# Minibinder variants against Deinococcus radiodurans probable L-asparaginase (ansA)

Target sequence: MPASLPRLALIHTGGTIASRPSPDGRGLTPQTPPALPGLEGVQVSEHQPFNLPSPHVTPAHMQQLAHLIEQLAGGHDAVVVTHGTDTLEETAFFLHLCLPAGLPVVLTGSMRHAEEVSWDGPGNLLDAAQVALCPQTAGRGPLVVFGGDIFDARTVTKVHTSAVDAFGGYPGPIGRIDRTAAGPQVHYFARPEPRPTFRPVTLERRVEILYAYAGWQGEGYAGALERADGLVIAALGTGNLPPELLPLIAATDKPVVLATRTHAGPILPVYGYAGGGATLVEAGAIPASFLNAHKARLLLLVLLNLGASREDIRRVFTQGVF

Starting binder: SKVTITFKVDSPEEARKILMEIIFLADRYNGQIDFQIRNGKVVFWIRVNDPEEAERIAEEIKKLAEELGLEVTVEVREKE

A model of the two together, with the target as the first chain:
Amino acid sequence: MPASLPRLALIHTGGTIASRPSPDGRGLTPQTPPALPGLEGVQVSEHQPFNLPSPHVTPAHMQQLAHLIEQLAGGHDAVVVTHGTDTLEETAFFLHLCLPAGLPVVLTGSMRHAEEVSWDGPGNLLDAAQVALCPQTAGRGPLVVFGGDIFDARTVTKVHTSAVDAFGGYPGPIGRIDRTAAGPQVHYFARPEPRPTFRPVTLERRVEILYAYAGWQGEGYAGALERADGLVIAALGTGNLPPELLPLIAATDKPVVLATRTHAGPILPVYGYAGGGATLVEAGAIPASFLNAHKARLLLLVLLNLGASREDIRRVFTQGVF
Amino acid sequence: SKVTITFKVDSPEEARKILMEIIFLADRYNGQIDFQIRNGKVVFWIRVNDPEEAERIAEEIKKLAEELGLEVTVEVREKE
Repeated sequence: MPASLPRLALIHTGGTIASRPSPDGRGLTPQTPPALPGLEGVQVSEHQPFNLPSPHVTPAHMQQLAHLIEQLAGGHDAVVVTHGTDTLEETAFFLHLCLPAGLPVVLTGSMRHAEEVSWDGPGNLLDAAQVALCPQTAGRGPLVVFGGDIFDARTVTKVHTSAVDAFGGYPGPIGRIDRTAAGPQVHYFARPEPRPTFRPVTLERRVEILYAYAGWQGEGYAGALERADGLVIAALGTGNLPPELLPLIAATDKPVVLATRTHAGPILPVYGYAGGGATLVEAGAIPASFLNAHKARLLLLVLLNLGASREDIRRVFTQGVF
Repeated sequence: SKVTITFKVDSPEEARKILMEIIFLADRYNGQIDFQIRNGKVVFWIRVNDPEEAERIAEEIKKLAEELGLEVTVEVREKE
């Protein structure tokens, strides 16, 4: 084969993009993934390590995917992953943590299935492939492409249950792909940045998430802490909890990471009342920075499986070394 | 990146002693870090743009390894 042709690996994992209504009317069922729309001058290989709705995807599946991508790196210039949208952002962030930034990896999916008018699968898939092959994409790590927007894996999240424009996040996209008479145009708003690669051998450690709400007194905390090697709490506002949590957090040397149940914004530990974020951090809680709870869980999981100390975990989260 | 610092540690257990400090070291210099297990050893790569910074990183790695009782050979190579 001529060495000058770009080589794209297309990895299918499932989701609505690979589904259609069943003949009996009972809902969407898995089917053969959609074909990549015509992409001239590109050698495409296709792979399907699993075919799952995204709610069935686990960190073990994400690690399997990372290993496959590393195996393909020597023979390919770029990777596109199709994935169901409910956990796509978690897979993207896991790959961000665990793959080196050199090989472009772009994840996408669809909100509509193939039998819907104006279904978004082919457009998202072509956009993902063209972004992945764009020279400016090199060095950025895994990206999510959806509706012409290019998102950083650290910040992208599904912000609507059903809208075609379902992906967003704080602070927003890092680039766009648009079509012109001269072909696709990819624009990035910032340069790529260096970041570490974390490579756990196993994922046997356990991290659980607890969700704070008005009137919560720590129900479930003791059991979760006993089962887990670390916890994430989706806290209130800038990282505040009811006062009952303060002595509980002070009493453990296991990492307890504070994320927020708020849609956007970082943890800001500024409140001094009992259970205020300042008191929780003083007691040993770790602010999650801008990561939402499920991304904070993945980072904590990876760090625990690397044998990181509680102090190292605090440094990673608070200094943004991810 | 113009310069690559490479070093090996004899086992994953030894690598765990130094791993987080190497990650933080690379971050201070805005270096890109990776590591992999190869033939039972752990190989680290740090990529930076400035050769003078690369030499300082190499010195810091040797110092960290000495403090931890680890024997490492650090290679600095320009023009990755």

All structures and outcomes here are computed predictions, and no binding has been measured.

## Histidine in place of Ile33

Against the target, the candidate with histidine in place of Ile33 is predicted to perform worse than the starting binder. Neither is placed reliably on the target, so contacts cannot explain the effect of this change in the binder's second strand.

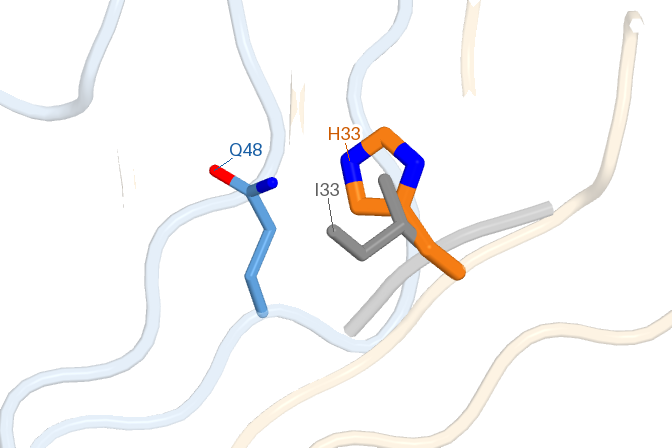
Histidine (orange) in place of Ile33 (gray, overlaid from the previous binder), with target Gln48 (blue). Here and below, any dashes link polar atoms that lie close in one sampled model; the text counts only contacts that most of the models share.

## Valine in place of Ile33

Taken on its own, valine in place of Ile33 appears to favor predicted binding, and it is kept. The binder now has a well-defined position, with Val33 resting against target Pro196 and hydrogen bonding to target Thr197, backbone to backbone. Valine retains isoleucine's strand-friendly branching but is one carbon smaller, which may let the backbones meet.

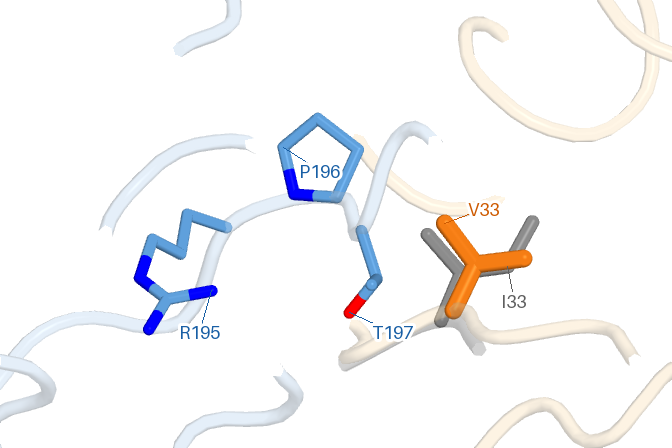
Valine in place of Ile33, with target Arg195, Pro196 and Thr197.

## Glutamate in place of Phe35

Applied to the best design so far, glutamate in place of Phe35 is predicted to disfavor binding. This strand position keeps its contact and backbone hydrogen bond with target Arg199, but binder Arg16 loses target Leu306 and binder Gln36 loses target Arg199. Glutamate forms no salt bridge, so its charge may offer little in return for the ring.

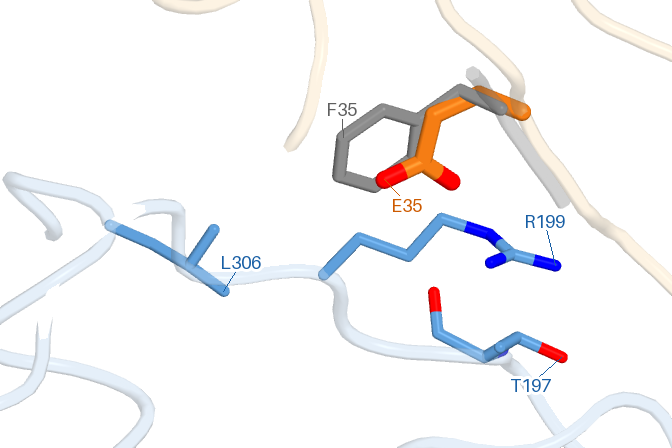
Glutamate in place of Phe35, with target Thr197, Arg199 and Leu306.

## Threonine in place of Gly31

The candidate with threonine in place of Gly31 is predicted to perform far worse than the best design so far. The loop glycine only grazes target Pro194, yet with threonine the binder has no reliable placement. A side chain branching so near the backbone may distort the loop leading into the second strand.

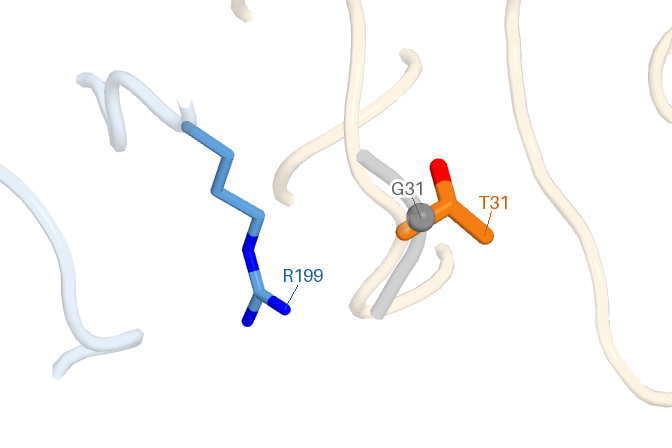
Threonine in place of Gly31, with the previous binder overlaid and target Arg199 shown.

## Alanine in place of Gly31

On its own, alanine in place of Gly31 appears to favor modelled binding, and it is carried forward. Like glycine, it only brushes target Pro194, and binder Arg16 loosens its contact with target Leu306, so the contacts do not explain the gain. A small methyl group may steady the loop.

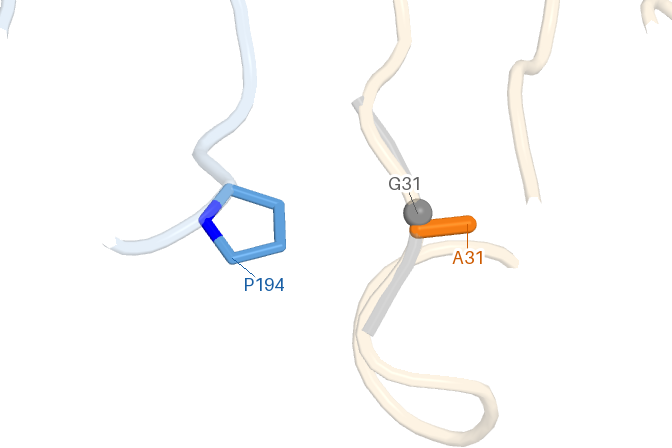
Alanine in place of Gly31, with target Pro194.

## Phenylalanine, leucine and histidine in place of Met20, Ile23 and Phe24

Applied to the best design so far, these changes are predicted to disfavor binding strongly. Beforehand, this face of the binder's first helix covers a largely nonpolar surface: Met20 meets target Ala308 and Asp312, Ile23 meets target Pro196 and Phe198, and Phe24 meets target Asp312, Arg315, Val316 and Val321. Afterwards the binder's position is uncertain. The more polar histidine may suit the valines poorly, but no change is tested separately.

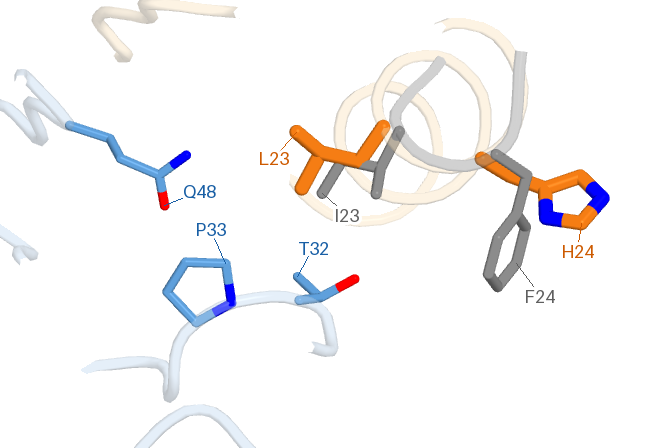
Leucine and histidine in place of Ile23 and Phe24, with the previous binder overlaid and target Thr32, Pro33 and Gln48 shown.

## Asparagine, methionine and lysine in place of Arg16, Asp27 and Asn30

Against the target, this candidate is expected to perform worse than the best design so far. On the binder's helix, Asn16 stays peripheral, while Met27 keeps target Val321 and adds Gln319. In the loop, Lys30 only skims target Pro194, where asparagine sits closely. Binder Val33 and Asp34 lose their packing with target Pro196 and Thr197, which may outweigh new contacts elsewhere.

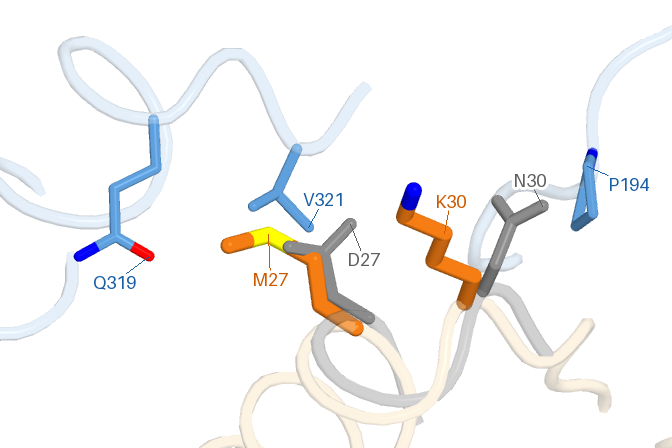
Methionine and lysine in place of Asp27 and Asn30, with target Pro194, Gln319 and Val321.

## Serine in place of Asp34

Taken alone, serine in place of Asp34 appears to weaken predicted binding greatly. The strand aspartate lies against target Thr197 and forms a salt bridge with target Arg199. Neutral serine cannot supply that charge pairing, which may be why the binder no longer settles into a dependable position.

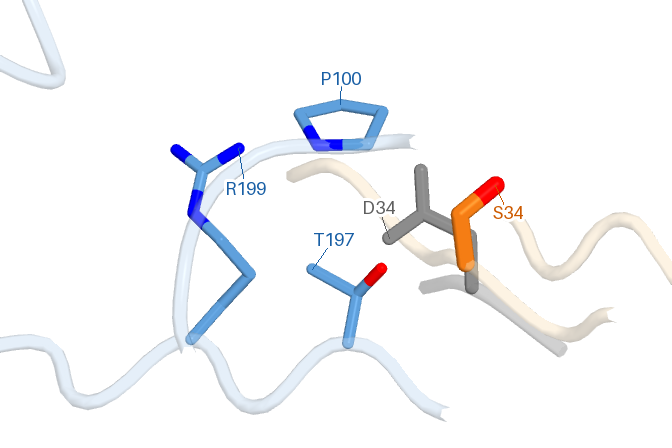
Serine in place of Asp34, with target Pro100, Thr197 and Arg199.

## Glutamate in place of Asp34

In the best design so far, glutamate in place of Asp34 disfavors computed binding. Glutamate contacts target Pro100 and Thr197, but target Arg199 loses both the salt bridge and its hydrogen bond to the backbone of binder Phe35. The charge is unchanged, so the longer side chain probably misplaces it.

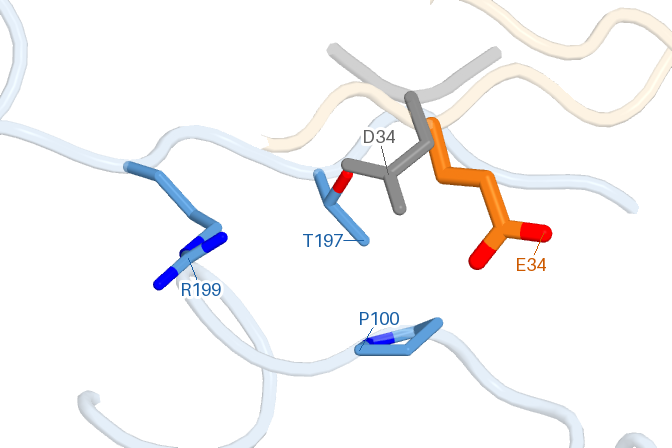
Glutamate in place of Asp34, with target Pro100, Thr197 and Arg199.

## Tryptophan, glutamate and tyrosine in place of Met20, Gln32 and Phe35

This candidate is predicted to perform far better than the best design so far, and all three changes are kept. Binder Trp20 retains methionine's contacts and extends over the hydrophobic target residues Phe198, Leu303 and Leu306. Binder Tyr35 adds a hydrogen bond to the backbone of target Arg199, presumably through its hydroxyl. Binder Glu32 trades a hydrogen bond to the backbone of target Arg195 for contact with target Pro194.

Like charges also separate: binder Glu21 from target Asp312, and binder Arg28 from target Arg315. Any of these effects may contribute.

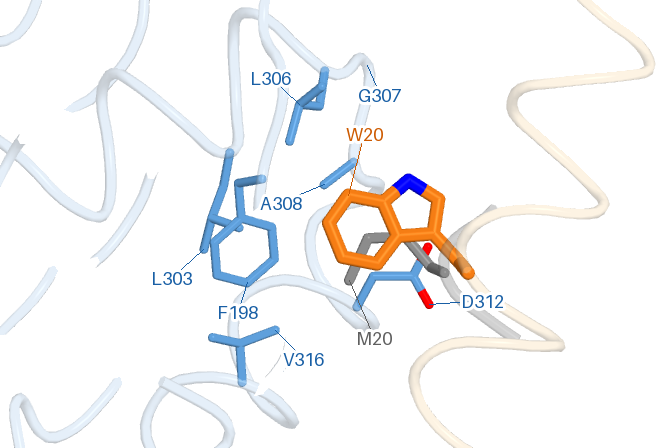
Tryptophan in place of Met20, with target residues including Phe198, Leu303, Leu306, Ala308 and Asp312.

## Tryptophan in place of Tyr35

By itself, tryptophan in place of Tyr35 appears to disfavor predicted binding. The larger ring reaches target Leu306 but gives up the hydrogen bond to the backbone of target Arg199, and binder Arg28 again approaches target Arg315. Tyrosine's hydroxyl seems more useful here than extra nonpolar surface.

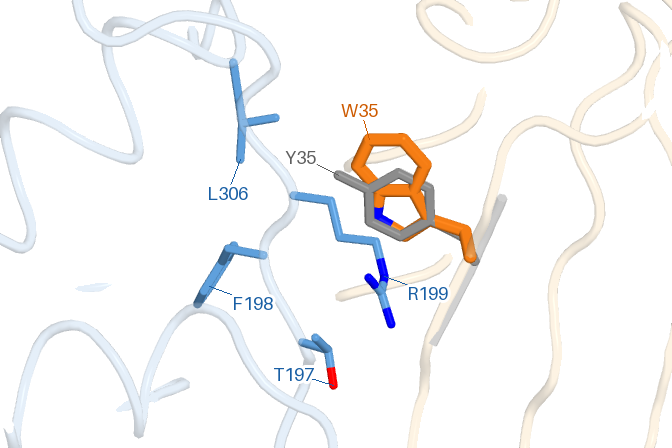
Tryptophan in place of Tyr35, with target Thr197, Phe198, Arg199 and Leu306.

## Valine and tyrosine in place of Arg16 and Ile23

Applied to the best design so far, these helix changes are expected to disfavor binding. Binder Val16 sits against target Gly307, whereas arginine only grazes target Leu306. Binder Tyr23 keeps target Pro196 and Phe198 and adds a hydrogen bond to the backbone of target Thr197. These added contacts do not account for the decline.

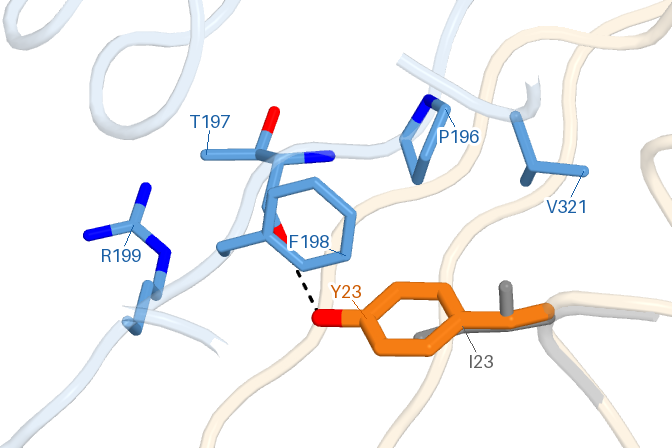
Tyrosine in place of Ile23, with target Pro196 through Arg199 and Val321.

## Valine and tryptophan in place of Glu32 and Asp34

Against the target, this candidate is predicted to fare far worse than the best design so far. The acidic strand residues contact target Pro194, Thr197 and Arg199; with hydrophobic replacements, the binder cannot be placed with confidence. Losing the salt bridge is a plausible cause, as with Ser34, though Val32 may contribute.

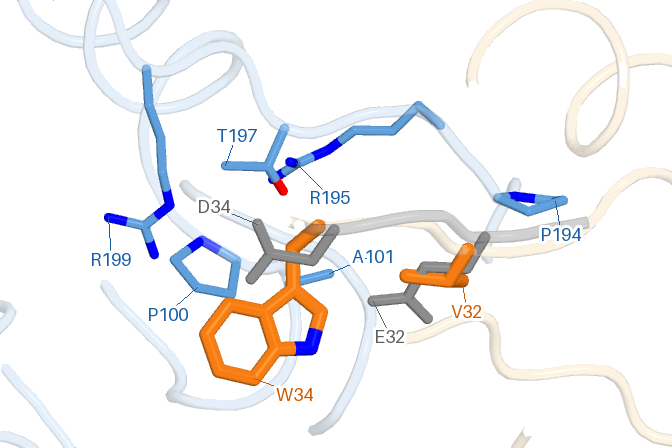
Valine and tryptophan in place of Glu32 and Asp34, with target residues including Pro100, Pro194, Thr197 and Arg199.

## Tyrosine, glutamine and phenylalanine in place of Ala31, Glu32 and Tyr35

Taken together, these changes appear to disfavor modelled binding strongly. Binder Tyr31, despite its size, only brushes target Pro194, and binder Gln32 exchanges close contact with that proline for scattered glancing ones. Binder Phe35 meets target Phe198 and Leu306 but cannot donate tyrosine's hydrogen bond to the target Arg199 backbone. A new salt bridge between binder Glu21 and target Arg315 apparently does not compensate, and each change's share is unresolved.

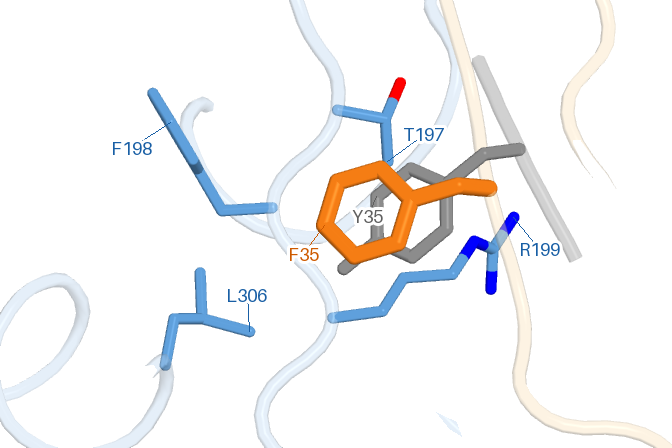
Phenylalanine in place of Tyr35, with target Thr197, Phe198, Arg199 and Leu306.

## The design with Trp20, Ala31, Glu32, Val33 and Tyr35

The best design overall carries these five changes. It has a confidently modelled interface and is predicted to perform far better than the starting binder.

Final sequence: SKVTITFKVDSPEEARKILWEIIFLADRYNAEVDYQIRNGKVVFWIRVNDPEEAERIAEEIKKLAEELGLEVTVEVREKE

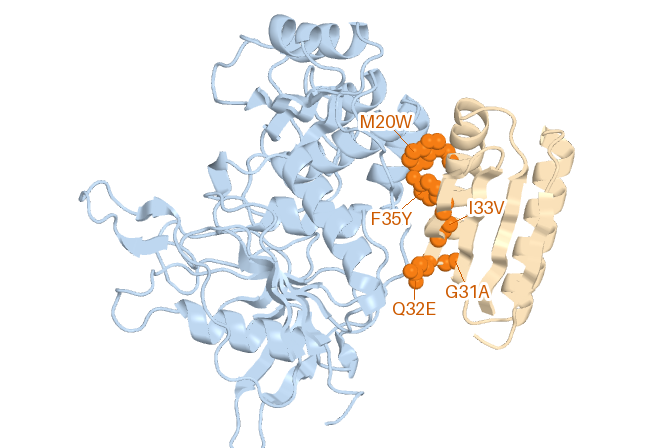
The final complex, with the target pale blue, the binder pale orange and the changed side chains as orange spheres.

## What the predictions favor

On the binder's first helix, the predictions favor hydrophobic side chains: Trp20 over target Phe198, Leu303 and Leu306, Ile23 against target Pro196 and Phe198, and Phe24 against target Val316 and Val321. These preferences rest on grouped changes, as do those for binder Asp27 beside target Val321 and binder Asn30 and Glu32 beside target Pro194.

Along target residues 194 to 199, single changes give clearer guidance. The predictions favor a binder with small alanine at loop position 31, compact valine at 33 where the backbones pair, short acidic aspartate at 34 for target Arg199, and tyrosine at 35 to hydrogen bond with that arginine's backbone. They argue against threonine at 31, larger residues at 33, a neutral or longer side chain at 34, and losing the hydroxyl-bearing ring at 35.